# Editing a nanobody against RecX

The target was the regulatory protein RecX from Phascolarctobacterium, possibly a single domain of it: MLNRSSKNLTTEQEAYDYALDILSYRDYSRKDMELKLKRKGADAVIIKSTIQKLLEYGFLDEKRYGQRVFEAWLSKKYYGRCHLRLELQKKNVAERYINDILAQFSEAEEQERAEKALQSCLKRNPKKYDPATQEGRAAIGRYLYARGFASKYIQKSINNIHGSVILMDDC

The starting binder was a nanobody of 116 residues: QLQLVESGGGLVQAGGSLRLSCTASGSTEAMGWFRQGPGKEREFVAVISPDGSYTYYVDSVKGRFTISRDNAKNTLYLQMNSLKSEDTAVYYCAAIGTTGGGGFYWGKGTRVTVSS

Folding the sequences together gives this model.
């Protein structure tokens, strides 16, 4: 039986050992680690001391954590920057770093994702999302908005496929 | 991307000594040793700062184990003395790489068995 599984972290050593153990399974933001230590009964002095050591020696790193959240989010191919912002906030990425991460997600990539998301919803339900009808275009708009795409990418994606249909018919 | 290769595990009698090595494929920041005993979760053993100036050990190995690193060789060491049967585990090398990523990168482990 190991002290690190104890419900109460009453010494700095117990808290630091626990923190290093759980970091072996995943990365943490500073805020999430503080909450973990508090849930295990560490007082404010112990939490502050533990966090300071973890940050000083690189076991916690707010920039690294935020970058990891962003990299994991990239696998969500049918989602836009508003969804990314909410995910970064939900995961407690430091606020000062959120804008730097959003800057890494280019306008061109967001437009490409919006077009792919549109094609995905057309494939799943071509009647509901028929871009030739006003009702279908509205449904596409709601679908893309729910996935966090900014309105300009939504509008451009609808315009591109509606215009493409017209051009193909003229041929 | 970062690869870690452990060596030096084996069978040793209680009271004996063993030295583990771990070679990294590239530059690392903090490094450490973790272990997983039979039927147990993985646990922290020792960590070392990038320049080697700071080390920290779990109480159960303090005074018996020494962590060190040679950055010119990208190699981490664990000198284990006065071994006990409770030290029996698979020992994993862990390192934080120099670029963004999550937590520790891990080796495949080296087995240490301490017989009584």
């Amino acid at each position: 039986m190991l002290n690190r599984s104890s419900k109460n972290l009453t010494t700095e050593q117990e808290a630091y050992d626990y923190a290093l153990d759980i970091l072996s399974y995943r990365d943490y933001s500073r805020k999430d680690m503080e909450l973990k230590l508090k849930r295990k009964g560490a007082d404010a002095v112990i939490i502050k001391s533990t966090i300071q050591k973890l940050l000083e020696y690189g076991f916690l790193d707010e920039k690294r954590y935020g970058q990891r959240v962003f990299e994991a989010w990239l696998s969500k191919k049918y989602y836009g920057r508003c969804h990314l912002r909410l995910e970064l906030q939900k995961k407690n990425v430091a606020e000062r770093y959120i804008n730097d991460i959003l800057a890494q997600f280019s306008e061109a990539e967001e437009q490409e994702r919006a077009e792919k998301a549109l094609q995905s919803c057309l494939k799943r339900n071509p009647k509901k999302y028929d871009p030739a009808t006003q009702e279908g275009r509205a449904a596409i708009g709601r679908y893309l908005y729910a996935r966090g795409f900014a309105s300009k990418y939504i509008q451009k994606s609808i315009n591109n496929i509606h215009g493409s249909v017209i051009l193909m018919d003229d041929c | 991307q970062l690869q870690l290769v452990e060596s030096g595990g084996g069978l040793v009698q209680a009271g004996g000594s063993l030295r583990l090595s771990c070679t990294a494929s590239g530059s690392t920041e903090a490094m450490g040793w973790f272990r997983q005993g039979p039927g147990k979760e993985r646990e922290f053993v020792a960590v070392i700062s990038p320049d080697g100036s700071y080390t920290y050990y779990v109480d159960s190995v303090k005074g018996r184990f020494t962590i060190s690193r040679d950055n010119a060789k990208n190699t981490l060491y664990l000198q284990m003395n006065s071994l006990k049967s409770e030290d029996t585990a698979v020992y994993y090398c862990a390192a934080i790489g120099t670029t963004g990523g999550g937590g520790f990168y891990w080796g495949k482990g080296t087995r240490v068995t301490v017989s009584s």

Numbering runs sequentially along each chain and follows no antibody scheme. Target residues are labelled RecX, and all others belong to the nanobody. Every structure and every verdict on binding came from computation, not measurement.

The site was largely helical. In the starting model, Tyr56 lay against RecX Tyr16, Asp17 and Leu20, while Ser49 and Tyr54 rested on RecX Tyr57. Ala30, Val47, Ile96 and Phe104 gathered around RecX Phe59, and a glycine-rich loop passed near RecX Asp27, Arg64 and Arg68. Each mutant was made from the baseline, meaning the best design up to that point.

## 1. p.Tyr56Ala/p.Gly102Leu

Tyr56 hydrogen-bonded to RecX Asp17 and packed against RecX Tyr16, Asp17 and Leu20, whereas Gly102 only grazed RecX Asp27 and Arg68. The predicted effect of these edits on affinity was strongly detrimental. No reliable pose emerged, and the baseline stood. Alanine lacks both ring and hydroxyl, a likely cost, although the leucine may have contributed.

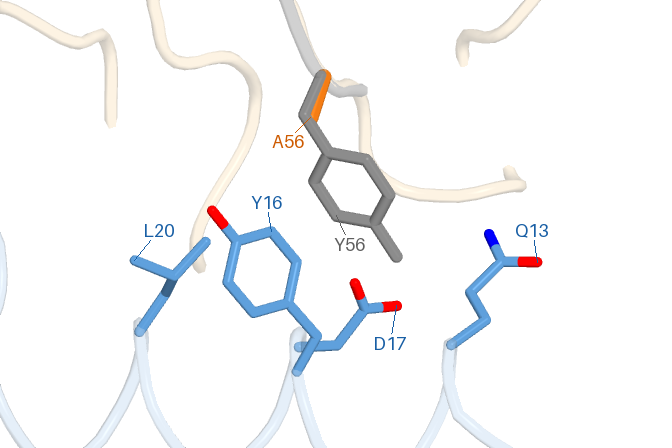
The p.Tyr56Ala edit, laid onto the earlier pose, with the old side chain gray, the new one orange, and RecX Tyr16, Asp17 and Leu20 blue. Here and below, any dashes link polar atoms that lie close in one sampled model; the text counts only contacts that most of the models share.

## 2. p.Tyr56Arg/p.Gly101Glu

Arginine replaced the same tyrosine, and glutamate replaced a glycine that brushed RecX Arg64 and Arg68. Against the baseline, the computed outcome was sharply negative for binding. The complex could not be modelled with confidence. Both new charges had opposite charges nearby on RecX, but this apparently could not make up for the lost aromatic packing or loop flexibility.

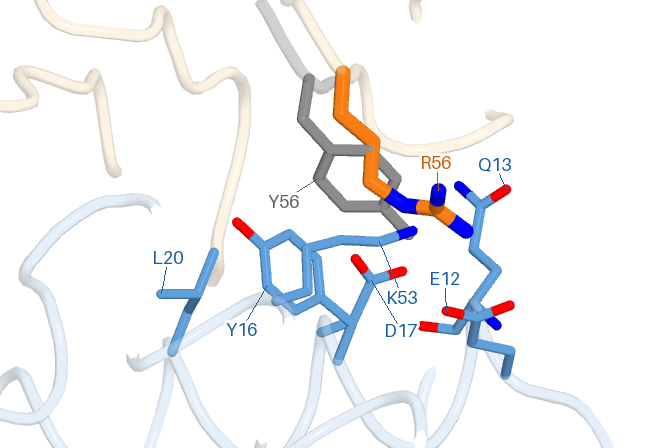
The p.Tyr56Arg edit beside RecX Tyr16, Asp17 and Leu20.

## 3. p.Tyr54His/p.Tyr56Glu/p.Phe104Glu

Three aromatic contacts changed together: Tyr54 on RecX Tyr57, Tyr56 on the helix around RecX Asp17, and Phe104 on RecX Phe59. The set amounted to a major downgrade to predicted binding, with no dependable pose. Glu56 may have been repelled by RecX Asp17, but its share could not be separated from the other changes.

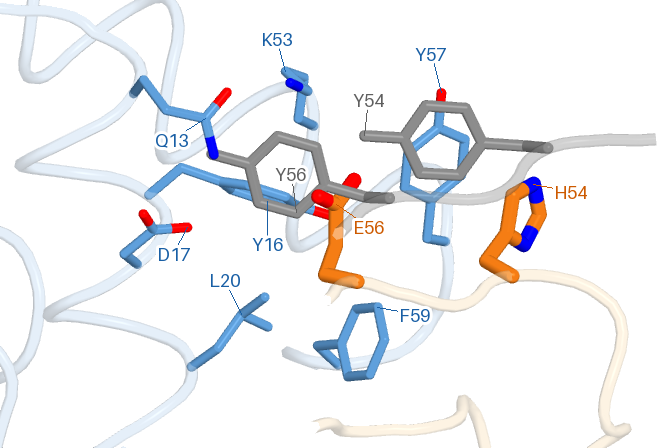
The p.Tyr54His/p.Tyr56Glu edits near RecX Tyr16, Asp17, Leu20 and Tyr57.

## 4. p.Tyr54Met/p.Gly102Asp/p.Gly103Arg

Tyr54 leaned on RecX Tyr57, and both glycines lightly touched RecX Asp27 and Arg68. The expected effect on affinity was detrimental. The nanobody's placement became uncertain, and the starting design remained the baseline. Methionine offers no flat ring, and side chains restrict the turns open to a glycine loop, so either change could have mattered.

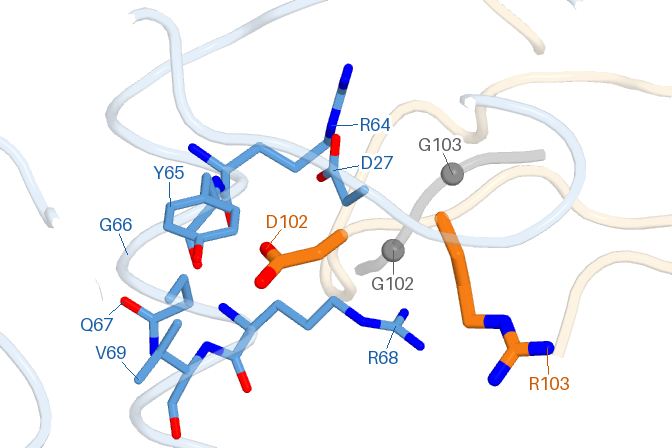
The p.Gly102Asp/p.Gly103Arg edits, laid onto the earlier pose near RecX Asp27, Arg64 and Arg68.

## 5. p.Ser49Asn/p.Thr98Val/p.Phe104Asn

Ser49 sat against RecX Tyr57 and Phe104 against RecX Phe59, while Thr98 had no consistent partner. Compared with the baseline, the computed outcome was positive for binding, and all three edits were carried forward.

The pose shifted. Asn49 only skimmed RecX Tyr57 and Phe59, and Asn104 had no stable contact, but Val98 formed a backbone hydrogen bond with RecX Arg68. Elsewhere, Tyr54 reached RecX Phe59, and RecX Arg64 gained a salt bridge with Glu29 and a backbone hydrogen bond with Gly97. The benefit probably came from this reseating, which could not be traced to one edit.

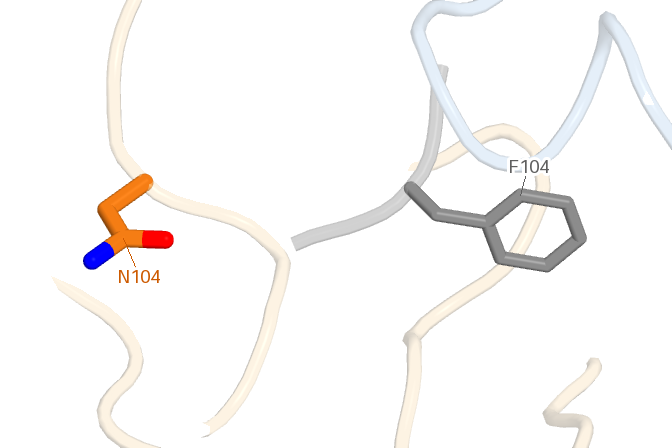
The p.Phe104Asn edit, with the old binder laid onto the new pose and no RecX residue close enough to draw.

## 6. p.Tyr56Leu/p.Gly97Lys

Tyr56 still covered RecX Tyr16, Asp17 and Leu20, and Gly97 held its backbone hydrogen bond to RecX Arg64. This pair was a steep downgrade to modelled binding and gave no trustworthy pose. Hydrophobicity alone may be insufficient at position 56, though lysine also brought a positive charge close to a target arginine.

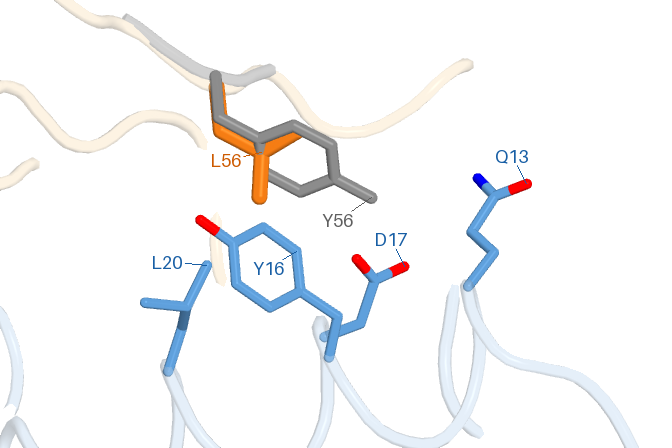
The p.Tyr56Leu edit, laid onto the earlier pose beside RecX Tyr16, Asp17 and Leu20.

## 7. p.Glu29Asp/p.Ala30Phe/p.Tyr54Met

Glu29 paired with RecX Arg64, and Ala30 touched RecX Phe59. Tyr54 hydrogen-bonded to RecX Tyr16 while packing against RecX Tyr57 and Phe59. The predicted effect on affinity was severely detrimental, and no convincing complex formed. A shorter acid, crowding at position 30 and the loss of the tyrosine were all plausible causes.

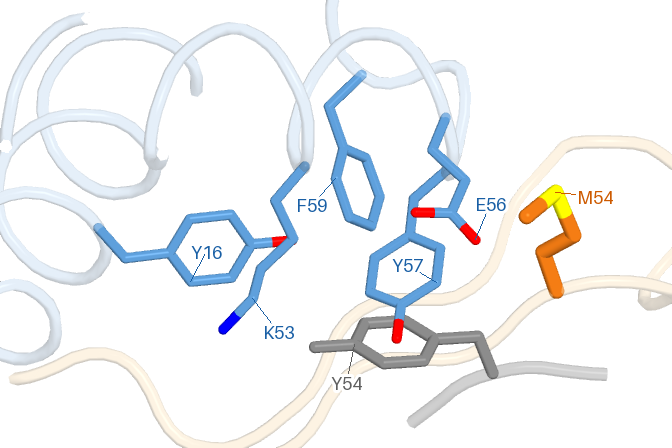
The p.Tyr54Met edit among RecX Tyr16, Lys53, Tyr57 and Phe59.

## 8. p.Pro50Tyr/p.Ile96Arg

Pro50 made glancing contact with RecX Tyr57, and Ile96 rested on RecX Leu23. Relative to the baseline, the computed result was strongly negative for binding. The pose was unresolved. Arginine may have been costly in a nonpolar contact, and exchanging proline for a large ring may have disturbed the loop that carries Tyr54.

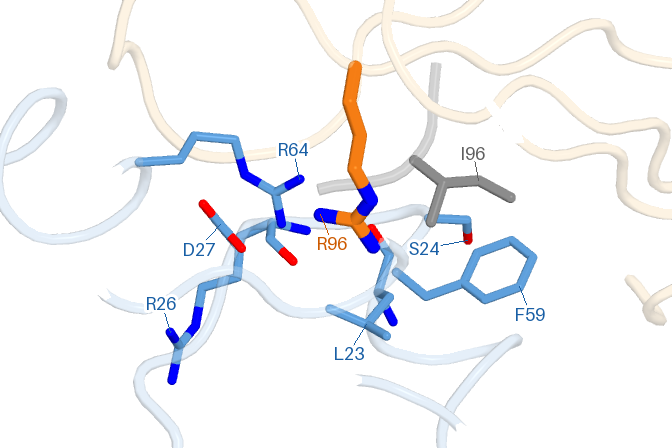
The p.Ile96Arg edit, laid onto the earlier pose near RecX Leu23, Ser24 and Phe59.

## 9. p.Tyr54Phe/p.Val98Asp/p.Gly100Arg

Tyr54 hydrogen-bonded to RecX Tyr16, Val98 had a backbone hydrogen bond to RecX Arg68, and Gly100 grazed that same arginine. Together the edits were a downgrade to expected binding.

Phe54 kept the packing on RecX Tyr57 and Phe59 but, having no hydroxyl, lost the hydrogen bond. Asp98 and Arg100 merely brushed RecX Arg64 and Glu71, respectively. The mutant seems to have surrendered two hydrogen bonds without gaining a salt bridge.

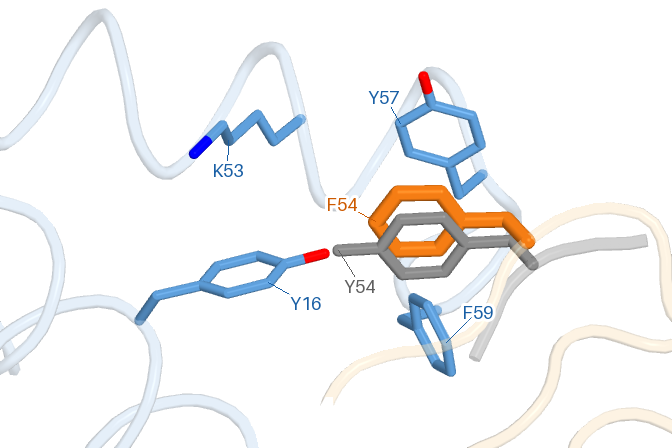
The p.Tyr54Phe edit beside RecX Tyr16, Tyr57 and Phe59.

## 10. p.Pro50Val/p.Tyr56Lys

Pro50 lay at the edge of RecX Tyr57, and Tyr56 spanned RecX Tyr16, Asp17 and Leu20. The modelled effect on affinity was highly detrimental, leaving no reliable pose. Lysine could in principle pair with RecX Asp17, but, as with arginine, charge appeared to be a poor substitute for the ring. The valine's part remained unknown.

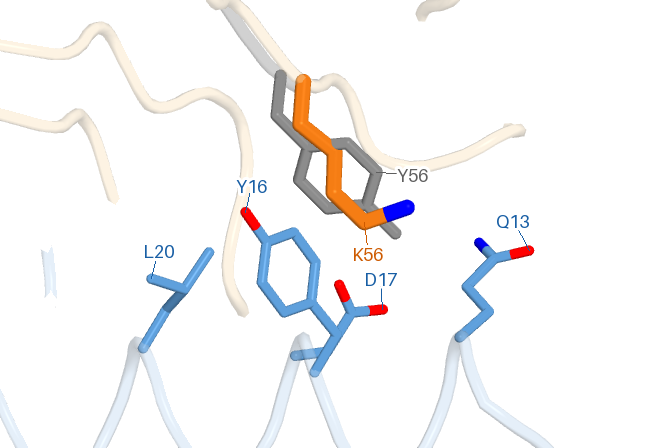
The p.Tyr56Lys edit facing RecX Gln13, Tyr16, Asp17 and Leu20.

## 11. p.Asn49Thr/p.Tyr54Met/p.Gly100Tyr

Asn49 skimmed RecX Tyr57 and Phe59, Tyr54 engaged both along with RecX Tyr16, and Gly100 lay just within reach of RecX Arg68. Set against the baseline, the computed outcome was heavily negative for binding. No secure placement was found. Methionine at position 54 had again accompanied a loss, suggesting that this aromatic patch prefers a ring.

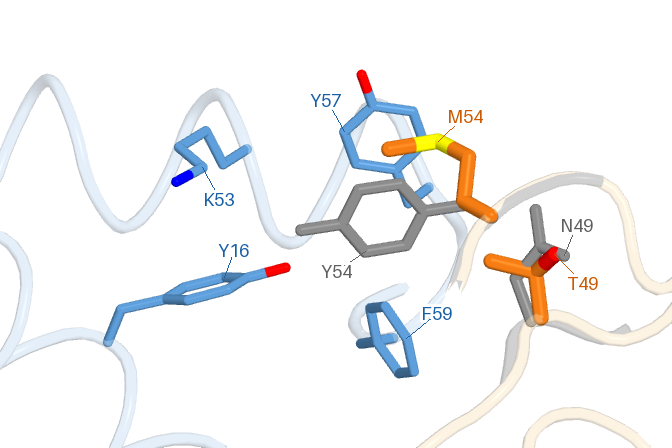
The p.Asn49Thr/p.Tyr54Met edits, laid onto the earlier pose near RecX Tyr16, Tyr57 and Phe59.

## 12. p.Glu29Gly/p.Ala30Gly/p.Ile96Thr

Glu29 formed the salt bridge with RecX Arg64, Ala30 contacted RecX Phe59, and Ile96 contacted RecX Leu23. The three smaller residues represented a large downgrade to predicted binding, and the pose became uncertain. Trimming these side chains probably removed contact surface, while adjacent glycines may have loosened their loop.

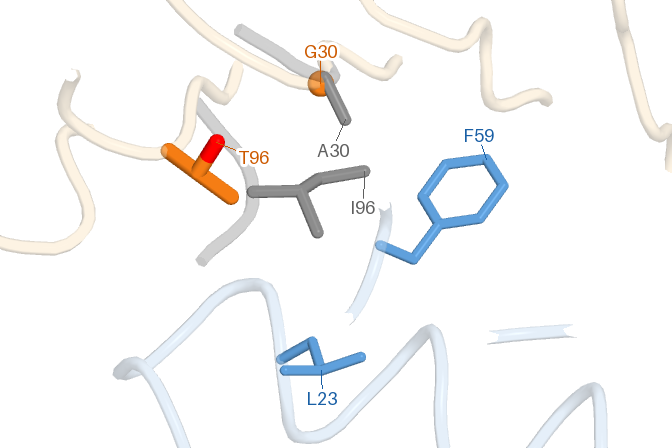
The p.Ala30Gly/p.Ile96Thr edits, laid onto the earlier pose beside RecX Leu23 and Phe59.

## 13. p.Glu29Tyr/p.Ala30Pro

Tyrosine replaced the glutamate paired with RecX Arg64, and proline replaced the alanine on RecX Phe59. The predicted effect on affinity was beneficial, and this mutant became the baseline.

Tyr29 packed against RecX Arg64, and Pro30 kept the contact with RecX Phe59. The salt bridge disappeared, as did the backbone hydrogen bonds of Gly97 and Val98. An aromatic ring can lie along an arginine, and proline stiffens a backbone, so packing and rigidity together may have outweighed those losses.

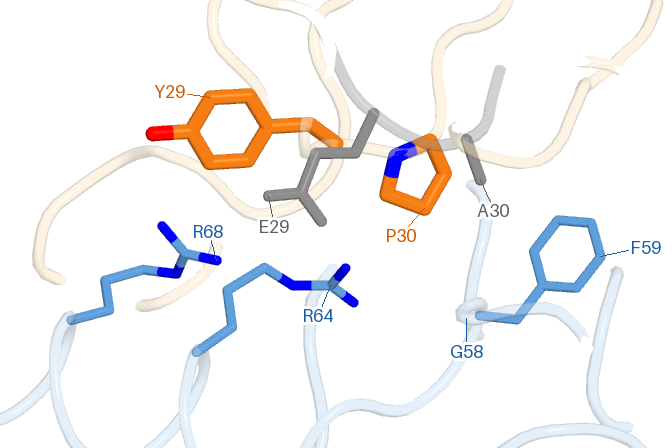
The p.Glu29Tyr/p.Ala30Pro edits beside RecX Gly58, Phe59, Arg64 and Arg68.

## 14. p.Gly97Arg/p.Gly101Thr/p.Gly102Ala

In the new baseline, Gly97 grazed RecX Arg26, Asp27 and Arg68. Gly101 made a backbone hydrogen bond to RecX Arg26, and Gly102 bonded to RecX Asp27, main chain to main chain. By comparison, the mutant's computed outcome was strongly negative for binding.

None of the new residues held a lasting contact, although Val98 regained its bond to RecX Arg68. The loop probably needed the compactness or flexibility of at least one of these glycines to approach the target.

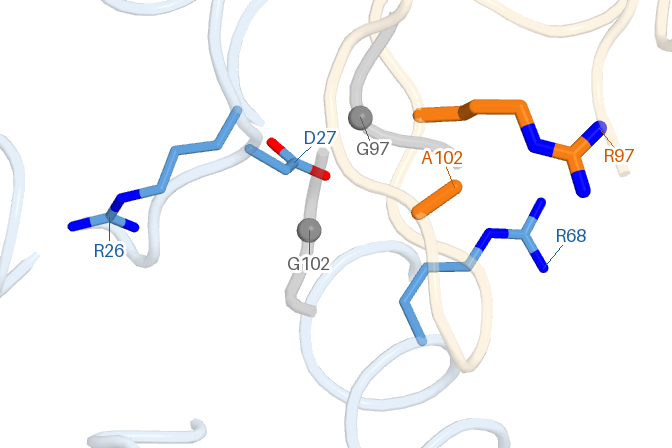
The p.Gly97Arg/p.Gly102Ala edits near RecX Arg26, Asp27 and Arg68.

## 15. p.Tyr54Ile/p.Val98Glu

Tyr54 now nestled among RecX Leu20, Lys53, Tyr57 and Phe59, while Val98 scarcely met RecX Arg68. The pair was a major downgrade to modelled binding.

Glu98 formed a salt bridge with RecX Arg68, but Ile54 retained only RecX Tyr57. A new ion pair, which must compete with water, apparently could not repay the loss of broad aromatic packing.

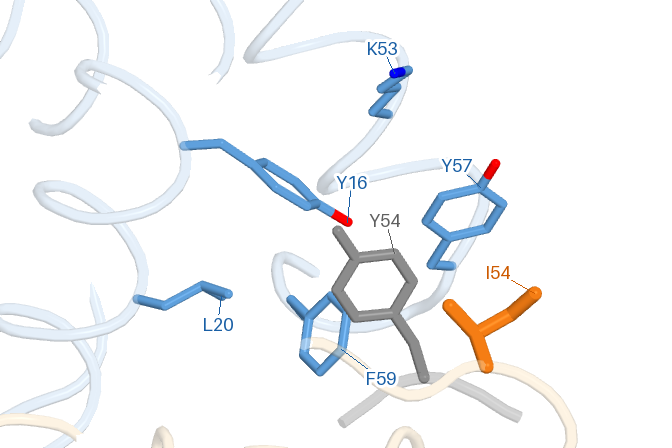
The p.Tyr54Ile edit among RecX Leu20, Lys53, Tyr57 and Phe59.

## 16. p.Pro30Val/p.Asn49Arg/p.Asn104Asp

Pro30 and Asn49 both lay on RecX Phe59, and Asn49 hydrogen-bonded to the backbone of RecX Tyr57. Asn104 bonded to the backbone of RecX Ser24 and rested on RecX Tyr25. The expected effect on affinity was severely detrimental, with no dependable pose. Aspartate lacks asparagine's amide donor, and arginine may have been too long for position 49, but neither explanation was tested alone.

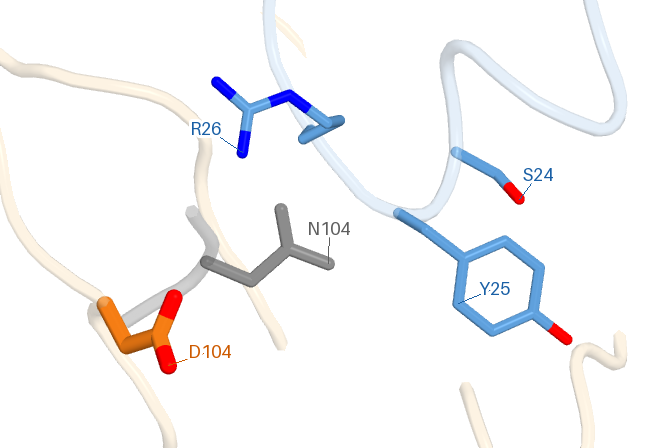
The p.Asn104Asp edit, laid onto the earlier pose beside RecX Ser24, Tyr25 and Arg26.

## 17. p.Thr28Glu/p.Tyr56Thr

Thr28 made a backbone hydrogen bond to RecX Arg64, and Tyr56 packed against RecX Asp17 and Leu20. Against the baseline, the computed result was sharply negative for binding.

Glu28 found no steady partner, and Thr56 only brushed RecX Tyr16 and Leu20, although Arg42 gained packing and a hydrogen bond with RecX Tyr25. Threonine keeps a hydroxyl but probably lacked the necessary reach, and the bond lost at position 28 may have added to the cost.

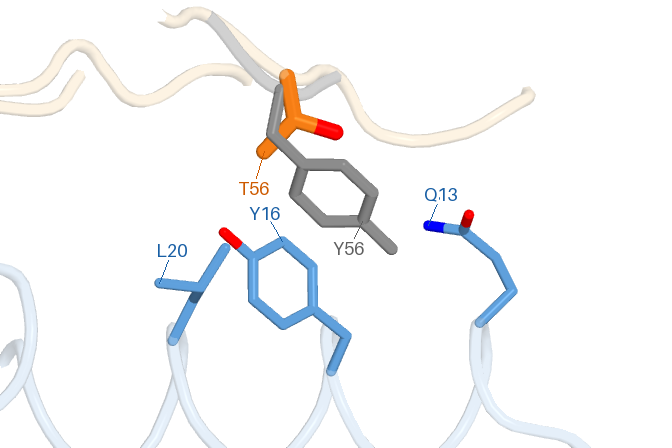
The p.Tyr56Thr edit near RecX Gln13, Tyr16 and Leu20, with the old binder laid onto the new pose.

## 18. p.Ile96Val/p.Gly100His

Ile96 sat against RecX Ser24, and Gly100 lightly touched RecX Ala72. These edits were an upgrade to predicted binding, and both were kept.

Val96 preserved the contact with RecX Ser24. His100 packed against RecX Ala72 and made a backbone hydrogen bond to RecX Arg68, while Tyr56 gained a hydrogen bond to RecX Asp21. Histidine plausibly extended the interface, though the smaller valine may also have helped the nanobody settle.

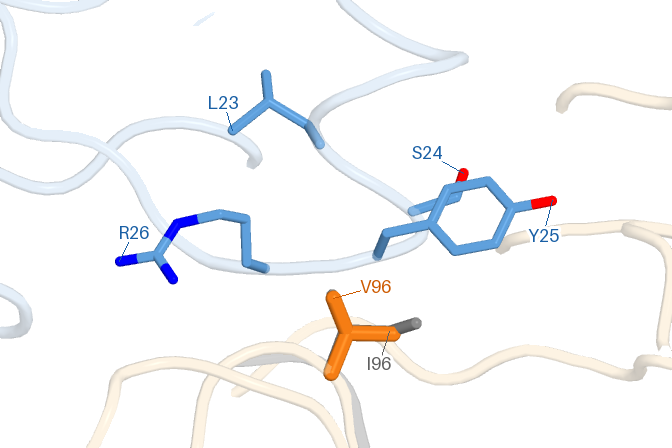
The p.Ile96Val edit beside RecX Leu23, Ser24, Tyr25 and Arg26.

## The final design

Mutant 18 was the best design overall, with a confidently modelled interface and far better predicted binding than the start. It combined the edits of mutants 5, 13 and 18.

Its sequence was: QLQLVESGGGLVQAGGSLRLSCTASGSTYPMGWFRQGPGKEREFVAVINPDGSYTYYVDSVKGRFTISRDNAKNTLYLQMNSLKSEDTAVYYCAAVGVTHGGGNYWGKGTRVTVSS

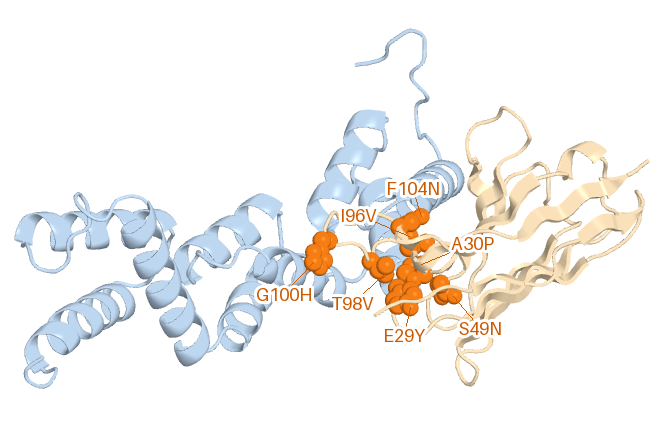
The final complex, with RecX pale blue, the nanobody pale orange, and side chains that differ from the start as orange spheres.

## What RecX wants from a binder

Because no edit was made alone, the preference at each position is an inference. The predictions most consistently favored two tyrosines: Tyr56 against RecX Asp17, Leu20 and Asp21, and Tyr54 against RecX Tyr16, Tyr57 and Phe59. Every mutant that replaced either one fared worse.

Around RecX Phe59, they favored the compact side chains of Pro30, Val47 and Asn49, with an aromatic residue accepted at position 29. RecX Ser24 and Tyr25 were covered by nonpolar Phe34, Phe44 and Val96, together with Asn104. At both 49 and 104, a neutral amide hydrogen-bonded to the target backbone. Gly101 and Gly102 supplied backbone bonds to RecX Arg26 and Asp27, Thr28 and His100 did so to RecX Arg64 and Arg68, and the histidine also found room beside RecX Ala72.

The predictions argued against removing the two tyrosines, adding side chains at positions 97, 101 and 102, or introducing a charge simply because an opposite one lay nearby. They favored neutral side chains that fit closely, supported by hydrogen bonds involving the backbone.